# A nanobody against a helix and strand of a LytTR-type protein

A lysine stands out on one helix of this target site, offering both a long aliphatic stem to pack against and a charged tip to pair with. Beside that helix runs a strand with backbone groups available for hydrogen bonding. The target is an HTH LytTR-type domain-containing protein from Emergencia timonensis, and the sequence may be just one domain of it.

Target: MIHILILCKEKKDIAVLSDSICRCVEDSLCLISTVDPEEAKTIITRREITFDLFILGVRLGKRSGYIMEKMIRQYHIYKQTPILFVTEESYNLIGFPPLATFQAYKRCNYLSLPLDKIDIQAKVSLYLDAIADRQRQNEESRRCLDLKGSGGIEKVPLKSILYLEIQNKTCSIYTLQGKYIVKRTSLIRVLEEICSDDVIRCHRFFAVNIKNIDFVERHDSRIWYLHLKGTNQTCPASRVYLKDILPFA

Starting nanobody: QVQLQESGGGLVQAGGSLRVSCAASGRTSIINDMAWFRQAPGKEREFLAAMTILGITNYGDSVRGRFTISRDYAKNSVDLQLDGLRPEDTAVYYCAASFLYTSSTAEEEYDYWGQGTQVTVSS

Predicted starting complex, target first:
């Protein structure tokens, strides 16, 4: 199943994109389309669907498609996902990027208004192999984490991670399989090694797997407790991080 | 081009139950939201229920707790289970679909419509 998100200001442009893409994608296809950047942000942050391609209007009223790109690129799974921008400007004027941005250019391209069916189909087809490679890589790289256990290196499924706690440069990784320790580290370094959009910081000293939150308990205006599936354990969450967690609870 | 076909309408006694179904065909990969509306004679079309491509449901106030929407994404179909039916529920029931993801319940936001199925509730 190929999943594509389309966000454009004009319904007529979405209609042309949808028609053109349906004609050139032979496999199972799901197009999610909206004119509203806030709806698109909600769809992306819920992460019930992993998108293989984003098509973003550059002008979205008071918002910019480039701001939406920056938000998308904060997710590890989307760092290499192709984005097609829809713009009134000539893509020749947008750029001859410096060599340092060449890799970003390969992950991004442009469609000029008025939209051309042949151009849409050519550029979508260009990404089909990249989409298949991204799907294969994401499945393989996100199954397990290698952690030192009592009997040596153990493969710990990322889905089994409950929460992380950092204390005195030592990170405790709590999982359904047990507790693992990583010494001489920081929460940020452990989160980078995990490389999962599901394991996010929820407190200065804690991170949680949002897929394993059962329910959220409010204690006061500043502190919530995250109750975790399959255990009686809880993980504290602070107000500063709560907006990143609540859509998943 | 999306075509919608309703089925399952008919005559039922007050307090009874009925299930109406809607099957989508054609370019179903562009369907985001599916919804049910109804229209009684001499009245405006009324929103009953919707389900998005993400499984989020919305119900009209007059039917909340009595009607249940369900959707089969593989078959591109949407059903409405009508429970606790009353004579005032008598109407033509319409299936609708949108190619945009939207939170709106307004009929103007739906691009594709079925021909409707008659539900008649006798006292």

Every structure and binding effect described here came from computational prediction, and none was measured. Residues are numbered sequentially along each chain, without an antibody numbering scheme. Each trial made one substitution in the parent, meaning the best design up to that point.

## CDR3 and CDR1 along the lysine helix

Leu100Tyr, in the binder's CDR3, was predicted to weaken binding greatly. The leucine had packed against target Lys11 and Ile14 on the helix and Ser33 on the strand. With tyrosine there, the complex could not be modelled with confidence, so there were no new contacts to interpret. A plausible inference is that the space between helix and strand is too tight for an aromatic ring.

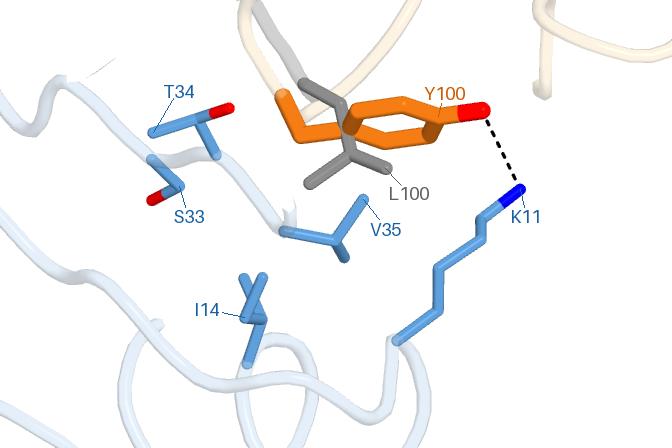
Leu100Tyr near target Lys11, Ile14 and Ser33, with the old side chain in gray, the new one in orange and target residues in blue. Here and below, any dashes link polar atoms that lie close in one sampled model; the text counts only contacts that most of the models share.

Ile30Phe, in CDR1, also had lower predicted affinity than the parent. The isoleucine had only grazed target Ser18, Cys22 and Leu31, whereas phenylalanine lay against Ser18, Asp19 and Cys22. However, the backbone hydrogen bond between binder Ser29 and target Leu31 disappeared. The rigid ring may have gained its packing by nudging the loop away from the strand.

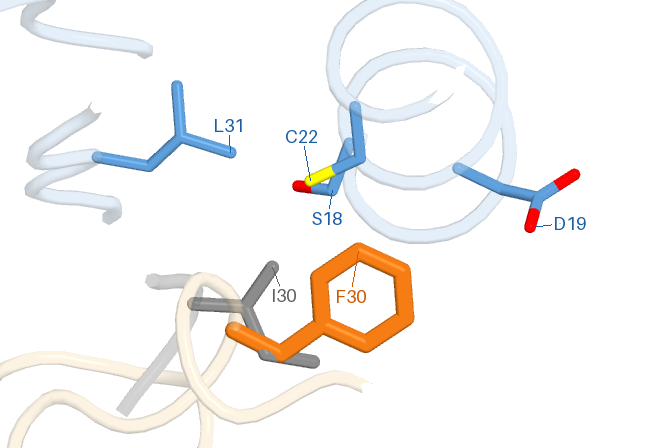
Ile30Phe with target Ser18, Asp19, Cys22 and Leu31.

Arg27Lys, in the same loop, left predicted binding essentially unchanged. Lysine gave up the arginine's packing on target Asp19 but kept the salt bridge to it, and its charge still sat near the like charge of target Arg23. Either long, basic side chain seemed able to do the job, and the parent kept arginine.

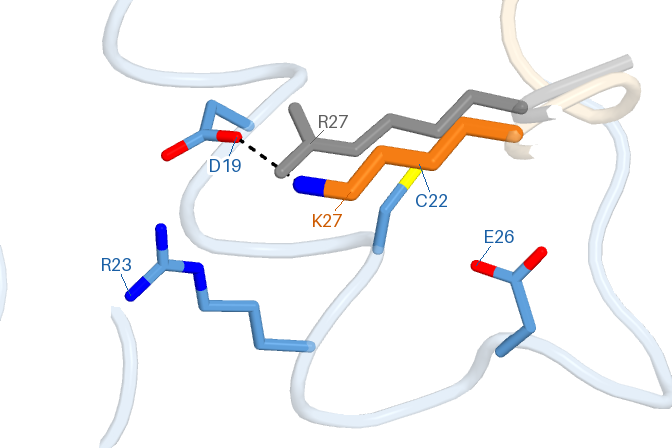
Arg27Lys with target Asp19, Cys22 and Arg23.

Back in CDR3, Leu100Ile was predicted to strengthen binding and was carried forward. Isoleucine still packed on target Lys11 and Ile14, although it no longer did so on Ser33, so the contacts alone do not explain the gain. Isoleucine branches closer to the backbone and favors extended conformations, which may have helped the loop lie along the target strand.

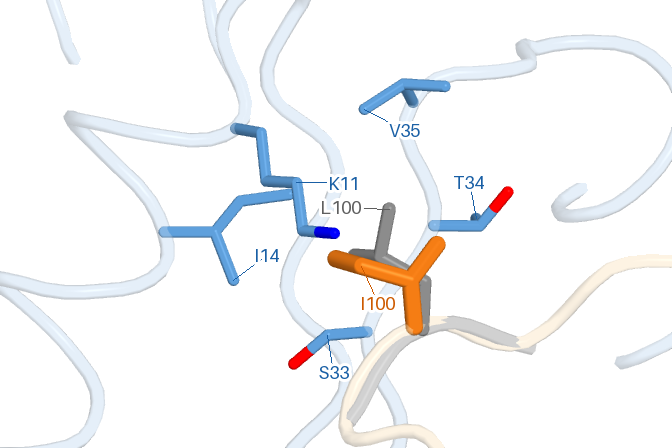
Leu100Ile with target Lys11, Ile14 and Ser33.

## The strand and the neighboring helix face

With Asn32Trp in CDR1, the design scored far below the parent. The asparagine had hydrogen-bonded to the backbone of target Leu31 and Ser33, and the tryptophan variant gave no reliable bound structure. A small amide can both donate and accept hydrogen bonds, which suits the edge of a strand. An indole cannot reproduce that pattern and probably needed more room than was available.

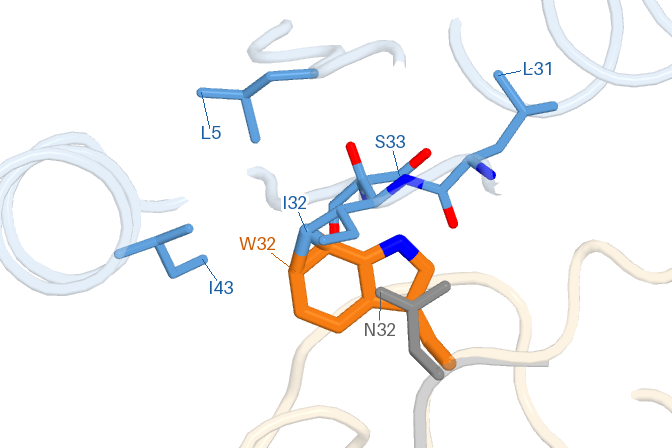
Asn32Trp with target Leu31, Ile32 and Ser33.

Phe99Asp, in CDR3, was predicted to diminish binding. Phenylalanine had covered target Lys11, Ile14 and Ala15, while aspartate merely brushed Ser33 and formed no salt bridge with the lysine. Elsewhere, binder Glu109 replaced binder Asp111 as the salt-bridge partner of Lys11, and binder Ser103 gained a hydrogen bond to target Glu39. Those polar contacts apparently did not make up for uncovering a nonpolar patch.

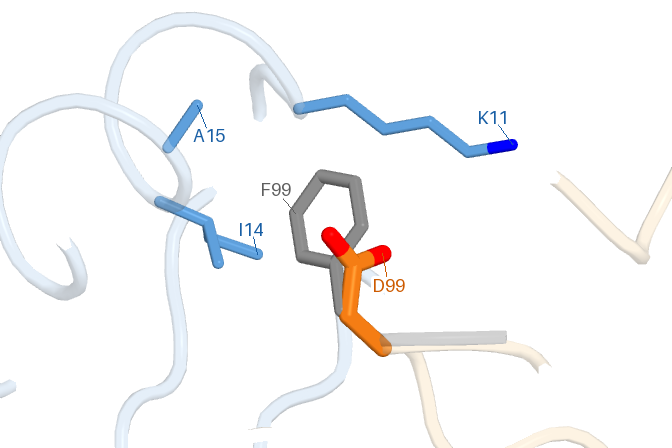
Phe99Asp with target Lys11, Ile14 and Ala15.

Predicted affinity was higher with Tyr101Leu, and this CDR3 variant became the parent. Both residues made a backbone hydrogen bond with target Ser33, but the side-chain packing moved from target Ile43 to Ile32 and Glu39. Binder Ile30 also gained packing on target Ser18, and binder Ile100 on Ser33. In exchange, binder Arg27 drew away from target Cys22, and binder Leu54 from Ile49. The smaller side chain may have let the nanobody settle more snugly against the strand.

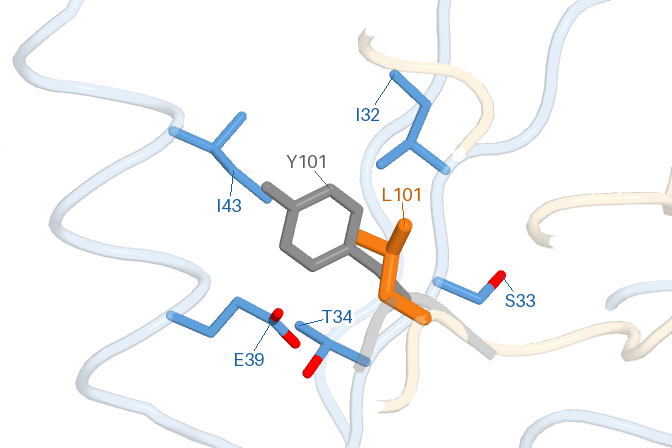
Tyr101Leu with target Ile32, Ser33, Glu39 and Ile43.

The Phe99Asn variant was expected to be a weaker binder than this parent. Asparagine made only glancing contact with target Lys11, Ile14 and Ala15, where the ring had packed, and with Ser33. Since a neutral amide lost ground just as aspartate had, the likelier problem in both cases was the missing hydrophobic surface rather than charge.

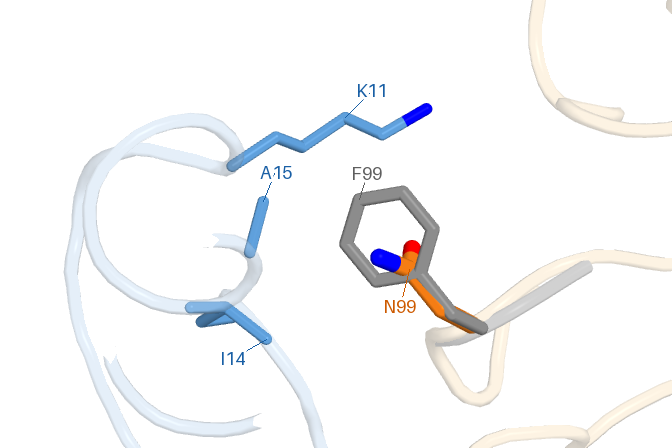
Phe99Asn with target Lys11, Ile14 and Ala15.

Asn32Tyr was predicted to weaken binding severely. In this parent, the asparagine packed on target Ile32 as well as bonding to the backbone of Leu31 and Ser33. As with tryptophan, no trustworthy placement of the binder emerged. Both results suggest that a large aromatic cannot stand in for the compact amide, even when it carries a hydrogen-bonding group of its own.

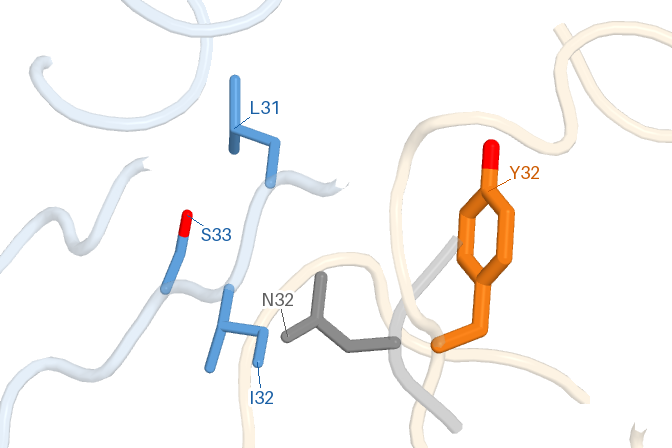
Asn32Tyr with target Leu31, Ile32 and Ser33.

Ile100Gln brought a large drop in predicted affinity. Glutamine still packed on target Lys11 and Ser33 but lost contact with Ile14, the most hydrophobic of the isoleucine's partners. Putting an amide here probably cost it bonds to water without providing replacements. Together with the leucine and tyrosine results, this pointed to a spot that prefers a medium-sized aliphatic side chain.

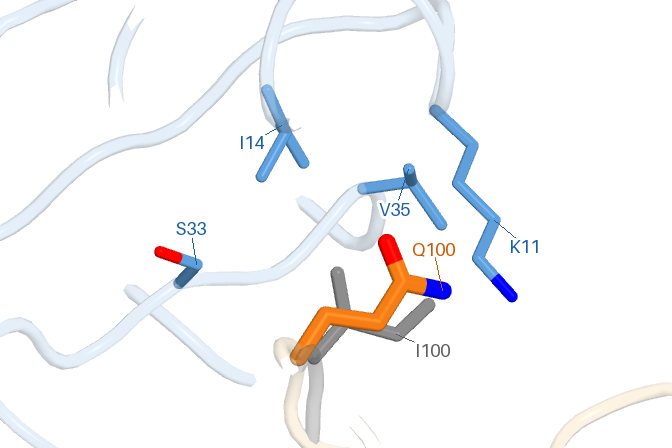
Ile100Gln with target Lys11, Ile14 and Ser33.

## The charged residues around the rim

Ser103His, further along CDR3, was predicted to boost binding and was kept. The serine had no consistent contact with the target in the parent, whereas histidine hydrogen-bonded to target Glu39. Binder Leu101 also shifted its packing from target Ile32 to Thr34. The imidazole's longer reach likely allowed it to donate a bond to a carboxylate that serine could not dependably engage.

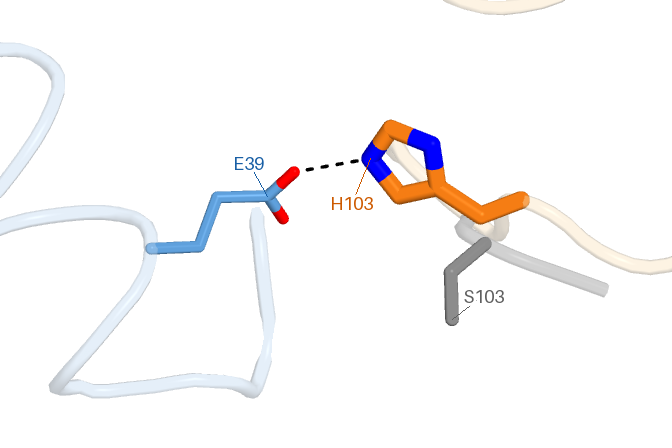
Ser103His with target Glu39.

The Arg27Thr design was expected to be a much weaker binder. Arginine had formed the salt bridge with target Asp19 and packed against Arg23, while threonine made only slight contact with Cys22. The backbone bond from binder Ser29 to target Leu31 was lost too, as was the packing of binder Leu101 on target Thr34. Relieving the like-charge pairing with Arg23 did not compensate. Given that lysine had been tolerated, a positive charge reaching Asp19 probably helps anchor CDR1.

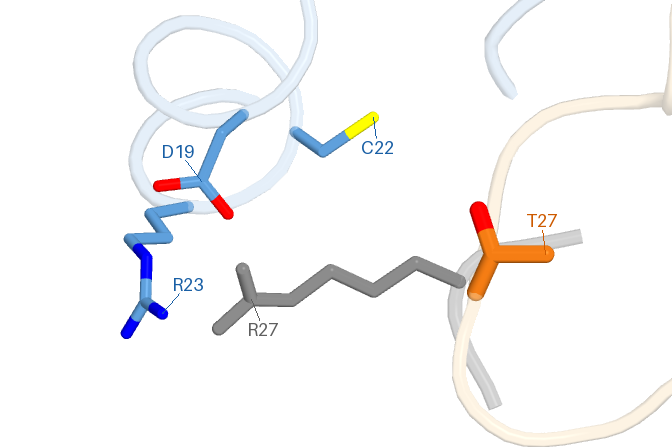
Arg27Thr with target Asp19, Cys22 and Arg23.

Asp111Gly, near the end of CDR3, scored below the parent. It removed the aspartate's salt bridge with target Lys11, and glycine made no lasting contact in its place. Binder Glu109 took over the salt bridge but gave up its backbone hydrogen bond to that lysine. The parent's arrangement, with both residues engaging Lys11, seemed preferable, and glycine may also have loosened the loop.

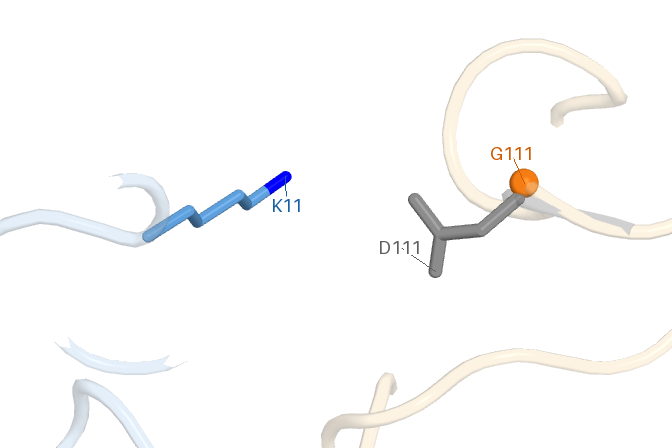
Asp111Gly with target Lys11.

For His103Tyr, predicted affinity was lower. Tyrosine kept a hydrogen bond to target Glu39 and even added packing against it, so the contacts do not account for the decline. The longer side chain may have made that bond with less favorable geometry.

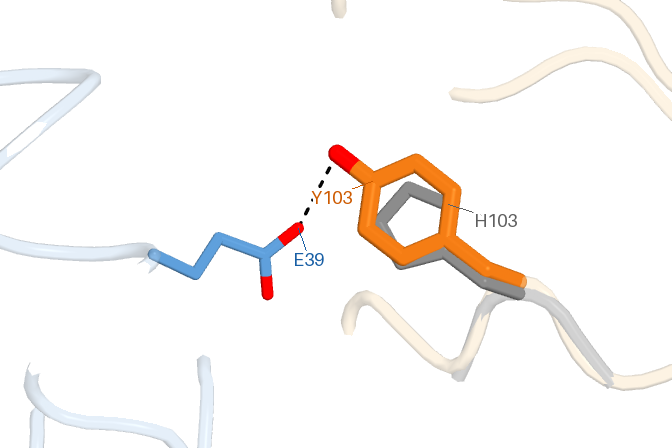
His103Tyr with target Glu39.

Ile30Arg made no appreciable difference to predicted binding, and the parent was retained. Like isoleucine, arginine packed on target Ser18 and Cys22. It added packing and a salt bridge with Asp19, plus hydrogen bonds to Ser18 and the backbone of Ala15. The cost of desolvating and ordering a flexible, charged side chain may have cancelled those gains, particularly as binder Arg27 already paired with Asp19 in the parent.

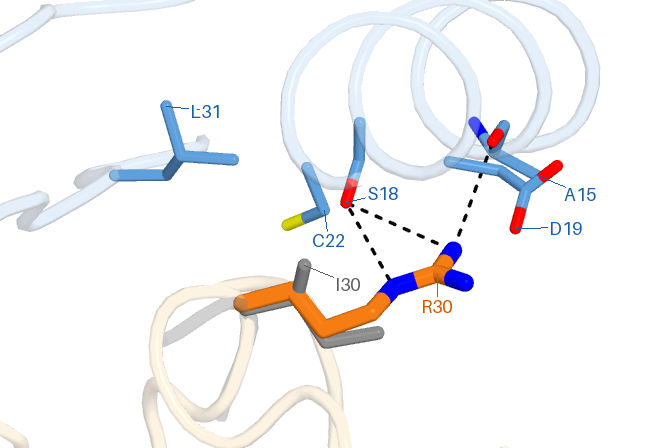
Ile30Arg with target Ala15, Ser18, Asp19 and Cys22.

## The whole interface

The best design overall carried Leu100Ile + Tyr101Leu + Ser103His, all in CDR3. Its predicted affinity was far higher than that of the starting nanobody, although the modelled interface was only moderately confident.

Final nanobody: QVQLQESGGGLVQAGGSLRVSCAASGRTSIINDMAWFRQAPGKEREFLAAMTILGITNYGDSVRGRFTISRDYAKNSVDLQLDGLRPEDTAVYYCAASFILTHSTAEEEYDYWGQGTQVTVSS

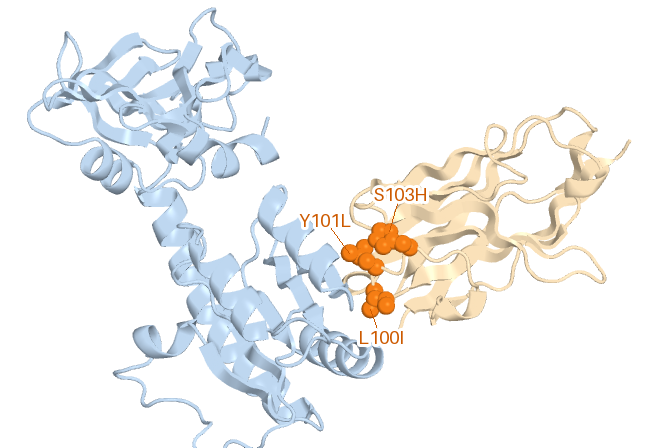
The whole final complex, with the target in pale blue, the binder in pale orange and the side chains that differ from the start as orange spheres.

The predictions favor a binder that covers the nonpolar patch at target Lys11, Ile14 and Ala15, using phenylalanine at binder position 99 and a compact aliphatic residue, preferably isoleucine, at 100. Along the target strand, they favor the small amide of binder Asn32 and the backbone bonds from binder positions 29 and 101, with leucine preferred to tyrosine at 101. In CDR2, Ile53 packed on target Cys30 and Ile32, and Leu54 on target Ile43, but neither position was varied.

Around the rim, the predictions favor arginine or lysine at binder position 27 for target Asp19, aspartate at 111 for target Lys11, and histidine at 103 for target Glu39. Binder position 30 accepted isoleucine or arginine about equally. They argue against large aromatics at binder positions 30, 32, 100 and 103, small polar residues at 99, glutamine at 100, and removing the charge at 27 or 111. Added contacts alone were a poor guide on this surface, so any new one should be weighed against the strand bonds and hydrophobic packing it might disturb.